Reading a series of nanobody edits against an ArsR-type protein

A tyrosine at the very end of the chain is the most distinctive residue of this site on the target, an HTH arsR-type domain-containing protein. It sits on a loop-like tail, and the rest of the site is largely helical, with both hydrophobic and acidic side chains. Every structure and every effect on binding described here is predicted by computation rather than measured.

The target sequence is: MTQLDTNLVNEAAKIYKVLSNSRRISILFFLRNASKEVDVSTIATTLDLAQPVVSKQLGILEKYNLVKHHKHGTHVFYFLNDPDVLSMIDAMIEHVEHTAKEHPTNLY

The binder is a nanobody, and it starts as: ELQLVESGGGLVQAGGSLTVSCAASGRTEAIYAMGWSRQAPGKERELVAGIRSRGHTKYADTVKGRFTISRDNAKNTLYLQMNSLKPEDTAMYYCAAGVWVSITTLATYWGQGTQVTVSG

Backbone model:
Amino acid sequence: MTQLDTNLVNEAAKIYKVLSNSRRISILFFLRNASKEVDVSTIATTLDLAQPVVSKQLGILEKYNLVKHHKHGTHVFYFLNDPDVLSMIDAMIEHVEHTAKEHPTNLY
Amino acid sequence: ELQLVESGGGLVQAGGSLTVSCAASGRTEAIYAMGWSRQAPGKERELVAGIRSRGHTKYADTVKGRFTISRDNAKNTLYLQMNSLKPEDTAMYYCAAGVWVSITTLATYWGQGTQVTVSG
């Protein structure tokens, strides 16, 4: 128990540093709501970003195990599959919504 | 461009049931949520039910327990099962989709609506 506290705190701090970027948070929210894995070009087109920008952000997220990829032919697809990462993203969304004075849309 | 087409509206007696459907086509990969809203004559449009891709649902208090929203992601089709219908459920029912326009901008797309009329 006590040895895990030091390592866990350091690893959590690294993850929060990665998440302190609105572009990376938005990519995570997009992948969280995608019905299936999504290739880089589709992420870029959908979010109106240059493809090299998307690739860089996905690489950072993957380095910290926040996303996974696999290849089909010449295409690289990204997805969220870790239950702990999904729970963290959902808790973050819920917290922001709870602190908002008004919920701007009822669609979700 | 994303298109939403509703169907299944009609006339039904109070206490009856009806299912309305919404077929989505086009930029469906950009959808983060879908839902049903309704507008009765002289009233503002109000949310009836919403659903996210991962299955989280939300209902207006006035329809909880009577209406069920569901989505077939393979067919990009949204459903609303309406049971125990009351005259006050009479309205134009609109399919809506929440859509990514860009990383910082969201938009809502609406269908043309399908009329549900509950008599009695």

Numbering is sequential along each chain and follows no antibody scheme. At the start, the binder's CDR3 lays Trp100 against target Ser26, Phe29, Phe30 and Leu47, and Ile103 against target Arg23, Ser26, Leu47 and Leu49. CDR2 reaches target Arg32, Asn33, Glu97 and the terminal Tyr108. Each step edits the running best and is compared with it.

Step 1 is Arg54Tyr/Gly98Arg, and predicted affinity rises sharply. In CDR2, Arg54 sits close to the like charge of target Arg32, whereas the neutral tyrosine rests against target Arg32, Asn33 and Asp90. In CDR3, Gly98 only grazes the tail, while arginine lies along target Asn106 and Tyr108 and hydrogen bonds to the Tyr108 backbone. Relief of repulsion and a new hold on the tail are both plausible causes, and their shares cannot be separated. Both edits are carried forward.

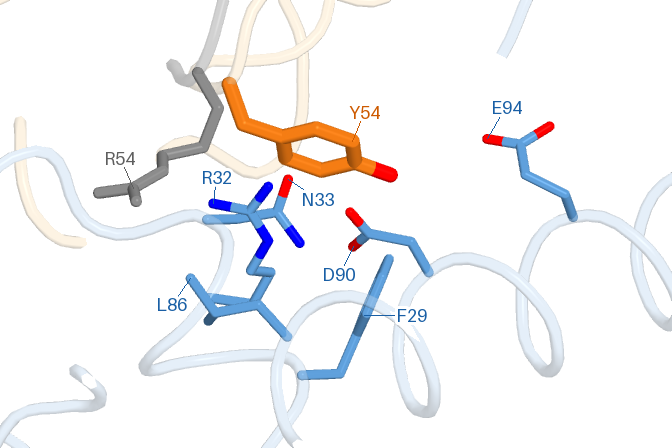
Arg54Tyr beside target Arg32, Asn33 and Asp90, with the old side chain gray, the new one orange and target residues blue. Each close-up shows one of several predicted models, with close polar atoms joined by dashes; only those that persist from model to model count as bonds in the text.

With Ser53His/Arg98Ser, step 2 comes out far behind in the prediction. Histidine in CDR2 still touches target Asn33 but lacks the serine's hydrogen bond to its backbone. Binder Ser98 is too short to keep the arginine's contacts with target Asn106 and Tyr108, and only brushes Leu107. Either loss could account for the drop, and neither edit is kept.

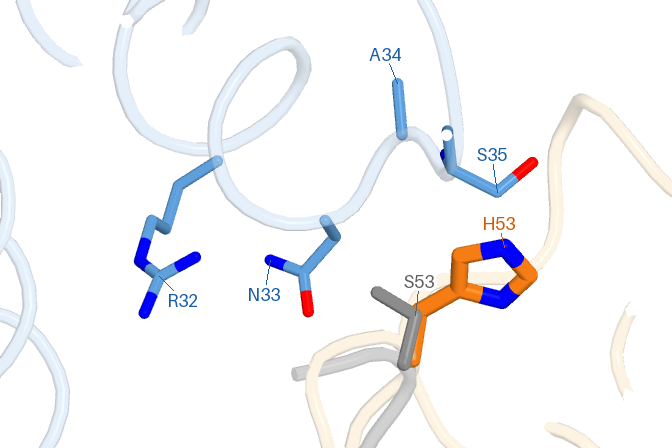
Ser53His next to target Arg32, Asn33, Ala34 and Ser35.

Step 3 tries His56Arg/Lys58Asp in CDR2, and predicted affinity is lower. The histidine contacts target Glu94 and hydrogen bonds to Tyr108, while arginine merely skims Glu94 and Glu97. The lysine lies against target Leu107 and Tyr108 and bonds to the Leu107 backbone, while the shorter aspartate finds no lasting partner. Together the edits seem to loosen the hold on the tail.

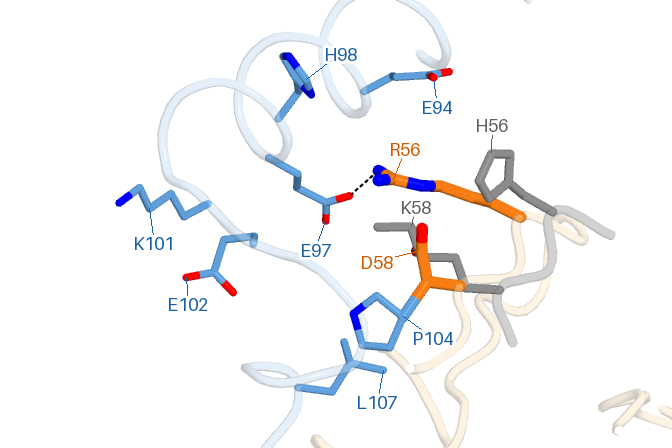
His56Arg and Lys58Asp with target Glu94, Glu97, Pro104 and Leu107.

Gly50Glu, step 4, is predicted to impair binding. This CDR2 glycine sits just within reach of target Leu107 and Tyr108. Glutamate makes no stable contact of its own, and binder Ala33, Arg52 and His56 each lose a contact with Tyr108. The likely reading is that a charged side chain here disturbs the space where the tail settles.

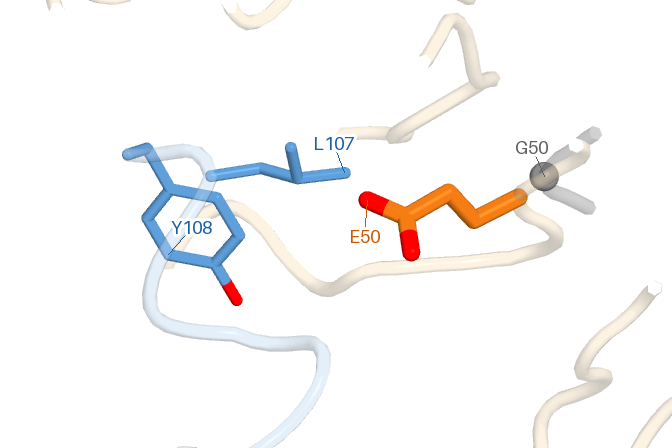
Gly50Glu near target Leu107 and Tyr108.

In step 5, Ser53Gly, predicted affinity is higher. Serine bonds to the backbone of target Asn33, whereas glycine bonds to that residue through its own backbone. Binder Tyr32 and Arg52 now press against target Glu97, and binder Tyr54 against target Ile93, although some contacts with Tyr108 go. Removing the side chain may let CDR2 settle closer to the helix. This variant becomes the running best.

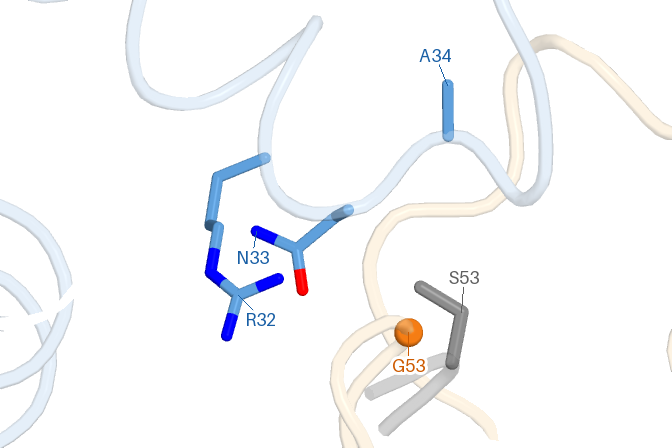
Ser53Gly alongside target Arg32, Asn33 and Ala34.

Step 6 makes Glu29Met/Tyr54Leu, and predicted affinity falls steeply. Beforehand, Glu29 in CDR1 touches target Thr42, and binder Tyr54 sits among target Arg32, Asn33, Asp90 and Ile93 with a hydrogen bond to Glu94. The variant cannot be placed reliably on the target, so there are no new contacts to interpret and no way to divide the blame.

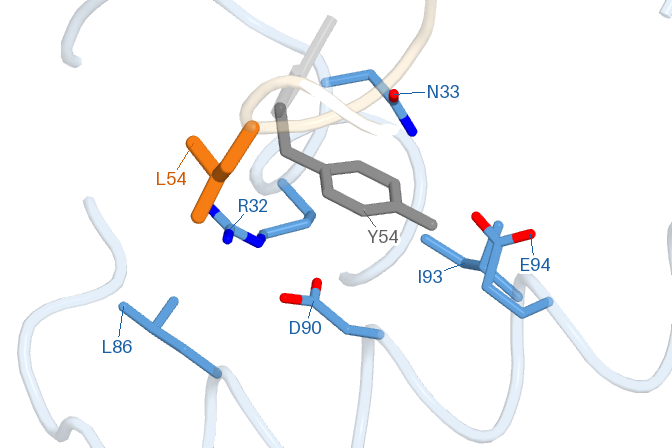
Tyr54Leu, with the variant laid onto the earlier design's pose, among target Arg32, Asn33, Asp90, Ile93 and Glu94.

For step 7, Val101Gln in CDR3, predicted affinity is lower. Both side chains make only glancing contact with target Thr46 and Asp48, so the local contacts do not explain the result. Farther away, the binder trades packing on target Glu97 and Arg32 for contacts with Tyr108.

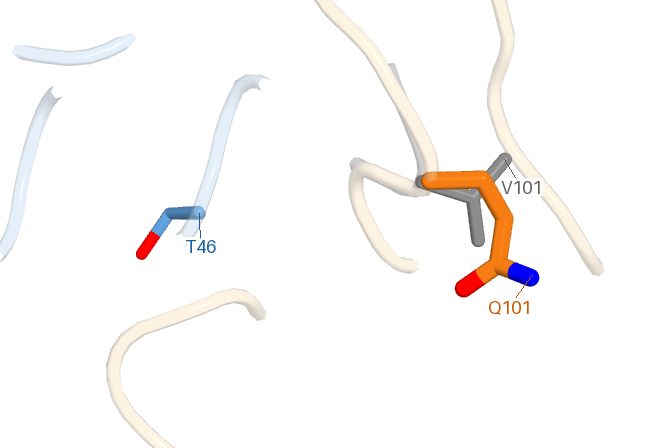
Val101Gln beside target Thr46.

Tyr32Lys, step 8, is predicted to impair binding severely. The CDR1 tyrosine leans on target Asn33 and Glu97 and hydrogen bonds to Glu97. Lysine forms a salt bridge with Glu97 and a bond to the target Tyr108 backbone, which looks attractive on paper. However, the ring's packing is gone, and binder Arg98 loses its own salt bridge to Glu97. The new charge may simply compete for a partner that is already taken.

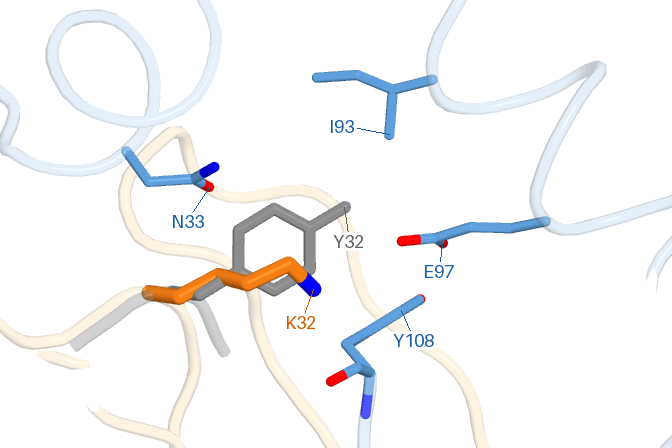
Tyr32Lys with target Asn33, Ile93, Glu97 and Tyr108.

Step 9, Tyr54Val/Lys58Trp, comes out behind in the prediction. Valine keeps none of the tyrosine's contacts, and tryptophan meets target Thr105 where the lysine met Tyr108. Binder Arg52 also moves from target Glu97 to Asn33 and Asp90. This suggests a rearranged CDR2 interface, to which either edit could contribute.

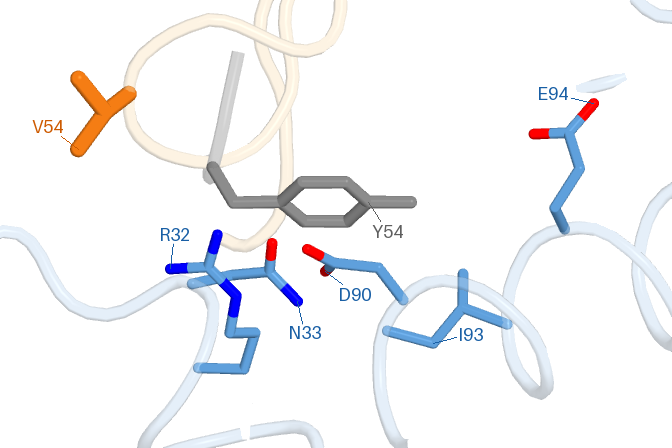
Tyr54Val among target Arg32, Asn33, Asp90, Ile93 and Glu94.

Step 10 takes His56Arg alone, and predicted affinity falls. Arginine retains the histidine's contact with target Glu94 and adds a salt bridge to it. Meanwhile binder Tyr32 and Arg52 lose their packing against target Glu97, and binder Tyr54 leaves target Ile93. The ion pair apparently does not repay the cost of fitting in the longer side chain.

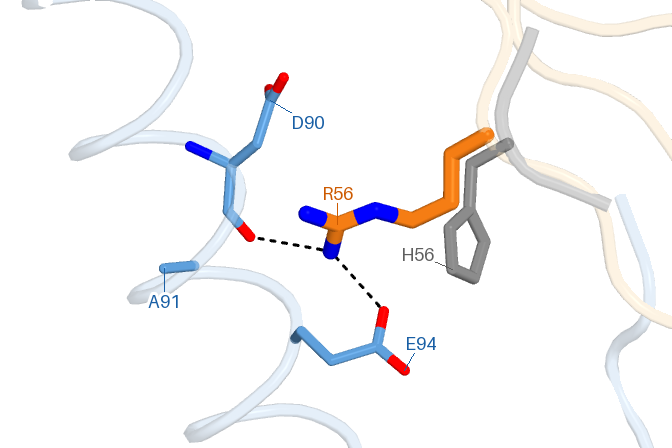
His56Arg near target Asp90, Ala91 and Glu94.

With Ile31Thr/Tyr54Phe in step 11, predicted affinity is lower. The CDR1 edit gives up only a faint contact with target Asn33. Phenylalanine lacks the hydroxyl that can bond to target Glu94, and its ring leaves the tyrosine's site to graze target Ser35. That points toward a role for the hydroxyl, though the paired edit leaves this unproven.

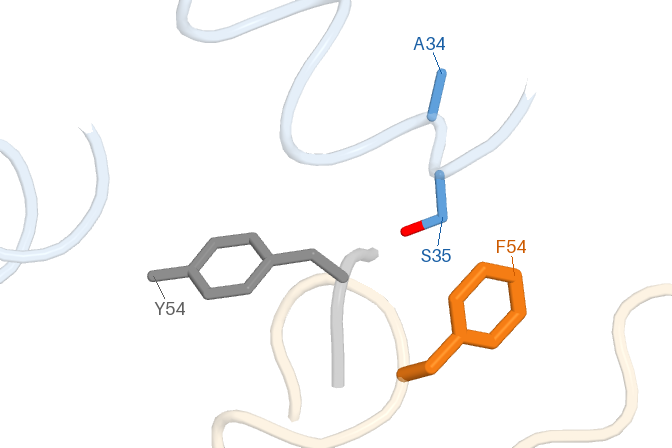
Tyr54Phe, with the old binder laid onto the new pose, beside target Ala34 and Ser35.

Step 12 is Glu29Arg, which comes out far behind in the prediction. The glutamate rests on target Thr42, while arginine brings a positive charge close to target Lys36. The bond from binder Tyr54 to target Glu94 and the bridge from binder Arg98 to target Glu97 also disappear. Repulsion at this edge may be shifting the wider interface.

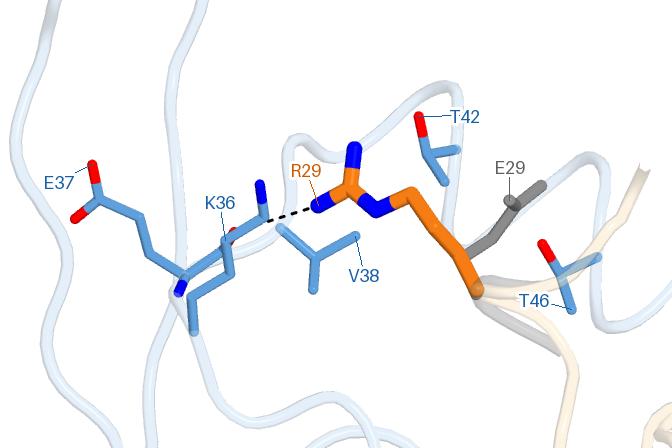
Glu29Arg with target Lys36, Glu37 and Thr42.

At step 13, Ser102Glu, predicted affinity falls a long way. The small CDR3 serine lightly touches target Thr46, Leu47 and Asp48. Glutamate puts its carboxylate near that of Asp48, so like charges are again the probable cause. The running best is still the design from step 5.

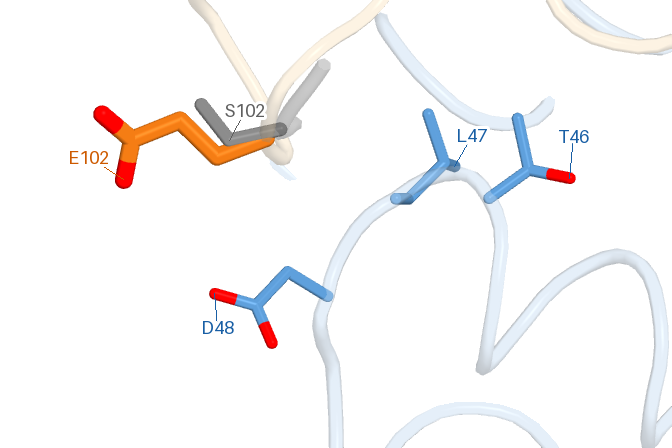
Ser102Glu next to target Thr46, Leu47 and Asp48.

Ile103Tyr, step 14, is predicted to improve binding. Tyrosine preserves the isoleucine's contacts with target Arg23, Ser26 and Leu49, along with its backbone hydrogen bonds to target Ser26 and Leu47, and extends to Ser22. Binder Trp100 also gains target Thr46, while binder Glu29 leaves Thr42. The larger ring seems to cover this patch more fully, and the edit is kept.

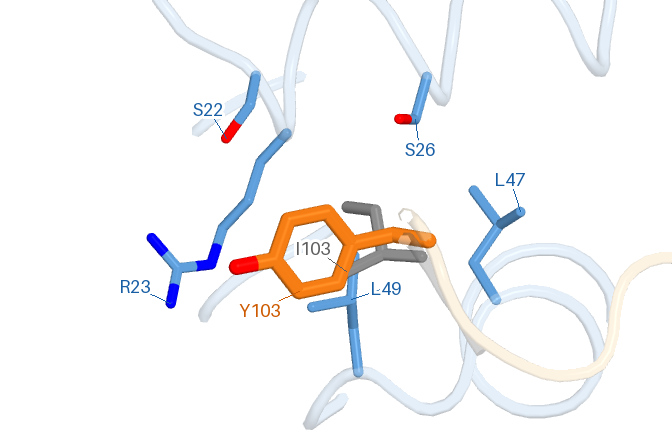
Ile103Tyr against target Ser22, Arg23, Ser26, Leu47 and Leu49.

Step 15 makes Gly53Thr, and predicted affinity is lower. Threonine bonds to the backbone of target Asn33, as serine did, and touches Asn33 and Ser35. Glycine's own backbone bond is gone, however, as is the salt bridge from binder Arg98 to target Glu97. With serine also behind glycine, this position appears to do best without a side chain.

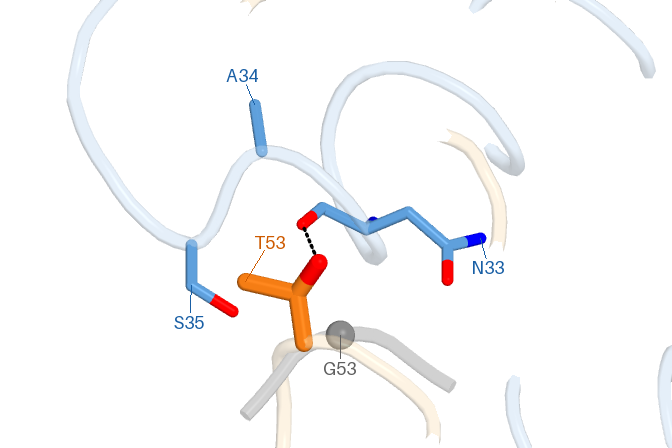
Gly53Thr beside target Asn33, Ala34 and Ser35.

In step 16, Tyr103Val, predicted affinity falls sharply. Valine keeps the backbone hydrogen bonds and still meets target Arg23 and Leu49, but it no longer packs against Ser22 or Ser26. Tyrosine outranks both isoleucine and valine, which suggests that side-chain reach matters here even when the backbone is anchored.

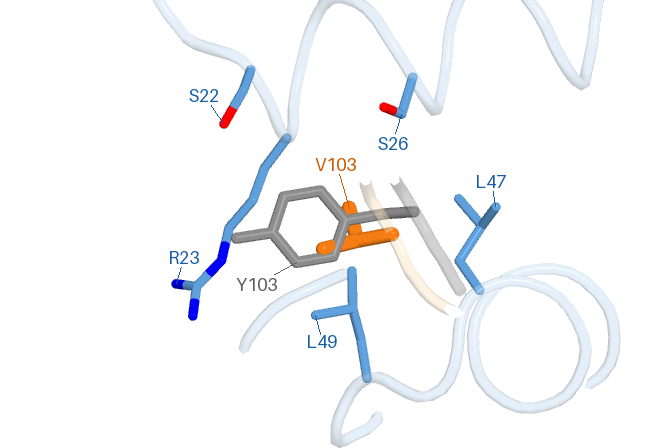
Tyr103Val with target Ser22, Arg23, Ser26, Leu47 and Leu49.

Met34Ile, step 17, leaves predicted affinity essentially unchanged. Neither side chain at this CDR1 position makes a lasting contact with the target, and the one addition is a touch between binder Leu47 and target Pro104. The edit is not carried forward.

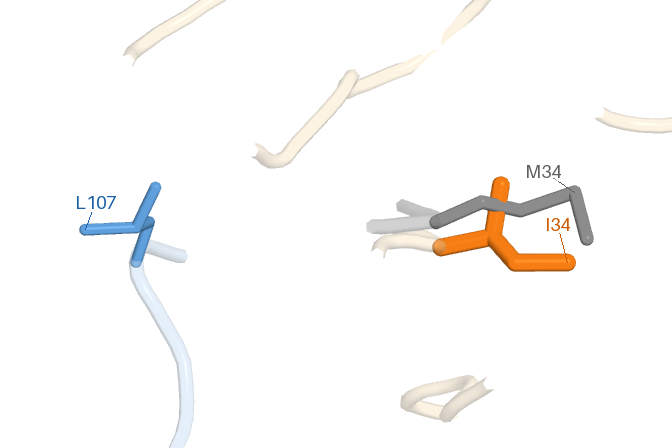
Met34Ile shown with target Leu107.

The best design overall is the one from step 14, carrying Ser53Gly/Arg54Tyr/Gly98Arg/Ile103Tyr. Its predicted affinity is far higher than that of the start, and its interface is modelled with confidence.

Its sequence is: ELQLVESGGGLVQAGGSLTVSCAASGRTEAIYAMGWSRQAPGKERELVAGIRGYGHTKYADTVKGRFTISRDNAKNTLYLQMNSLKPEDTAMYYCAARVWVSYTTLATYWGQGTQVTVSG

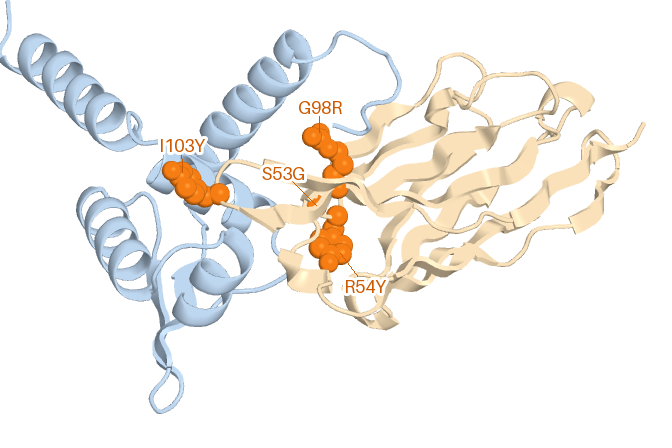
The whole final complex, with the target pale blue, the binder pale orange and the side chains that differ from the start as orange spheres.

Against this target, the predictions favor a CDR3 with large aromatic side chains: Tyr103 across target Ser22, Arg23, Ser26 and Leu49, and Trp100, which is never varied, on target Phe29, Phe30, Thr46 and Leu47. They favor holding target Glu97 with the ring and hydroxyl of binder Tyr32, alongside Arg98, which bridges Glu97 and the Tyr108 backbone. In CDR2 they prefer glycine at 53, bonded to target Asn33 through its backbone. Tyr54 and Lys58 look worth keeping too, although they and Arg98 are only edited in pairs, and Tyr54 is not among the final model's main contacts.

The predictions disfavor like charges facing each other, as with arginine at binder 29 near target Lys36 or glutamate at binder 102 near target Asp48. They also disfavor glutamate at binder 50 beside the tail, a short side chain at 103, and new salt bridges at 32 or 56 that come at the expense of existing packing around target Glu97.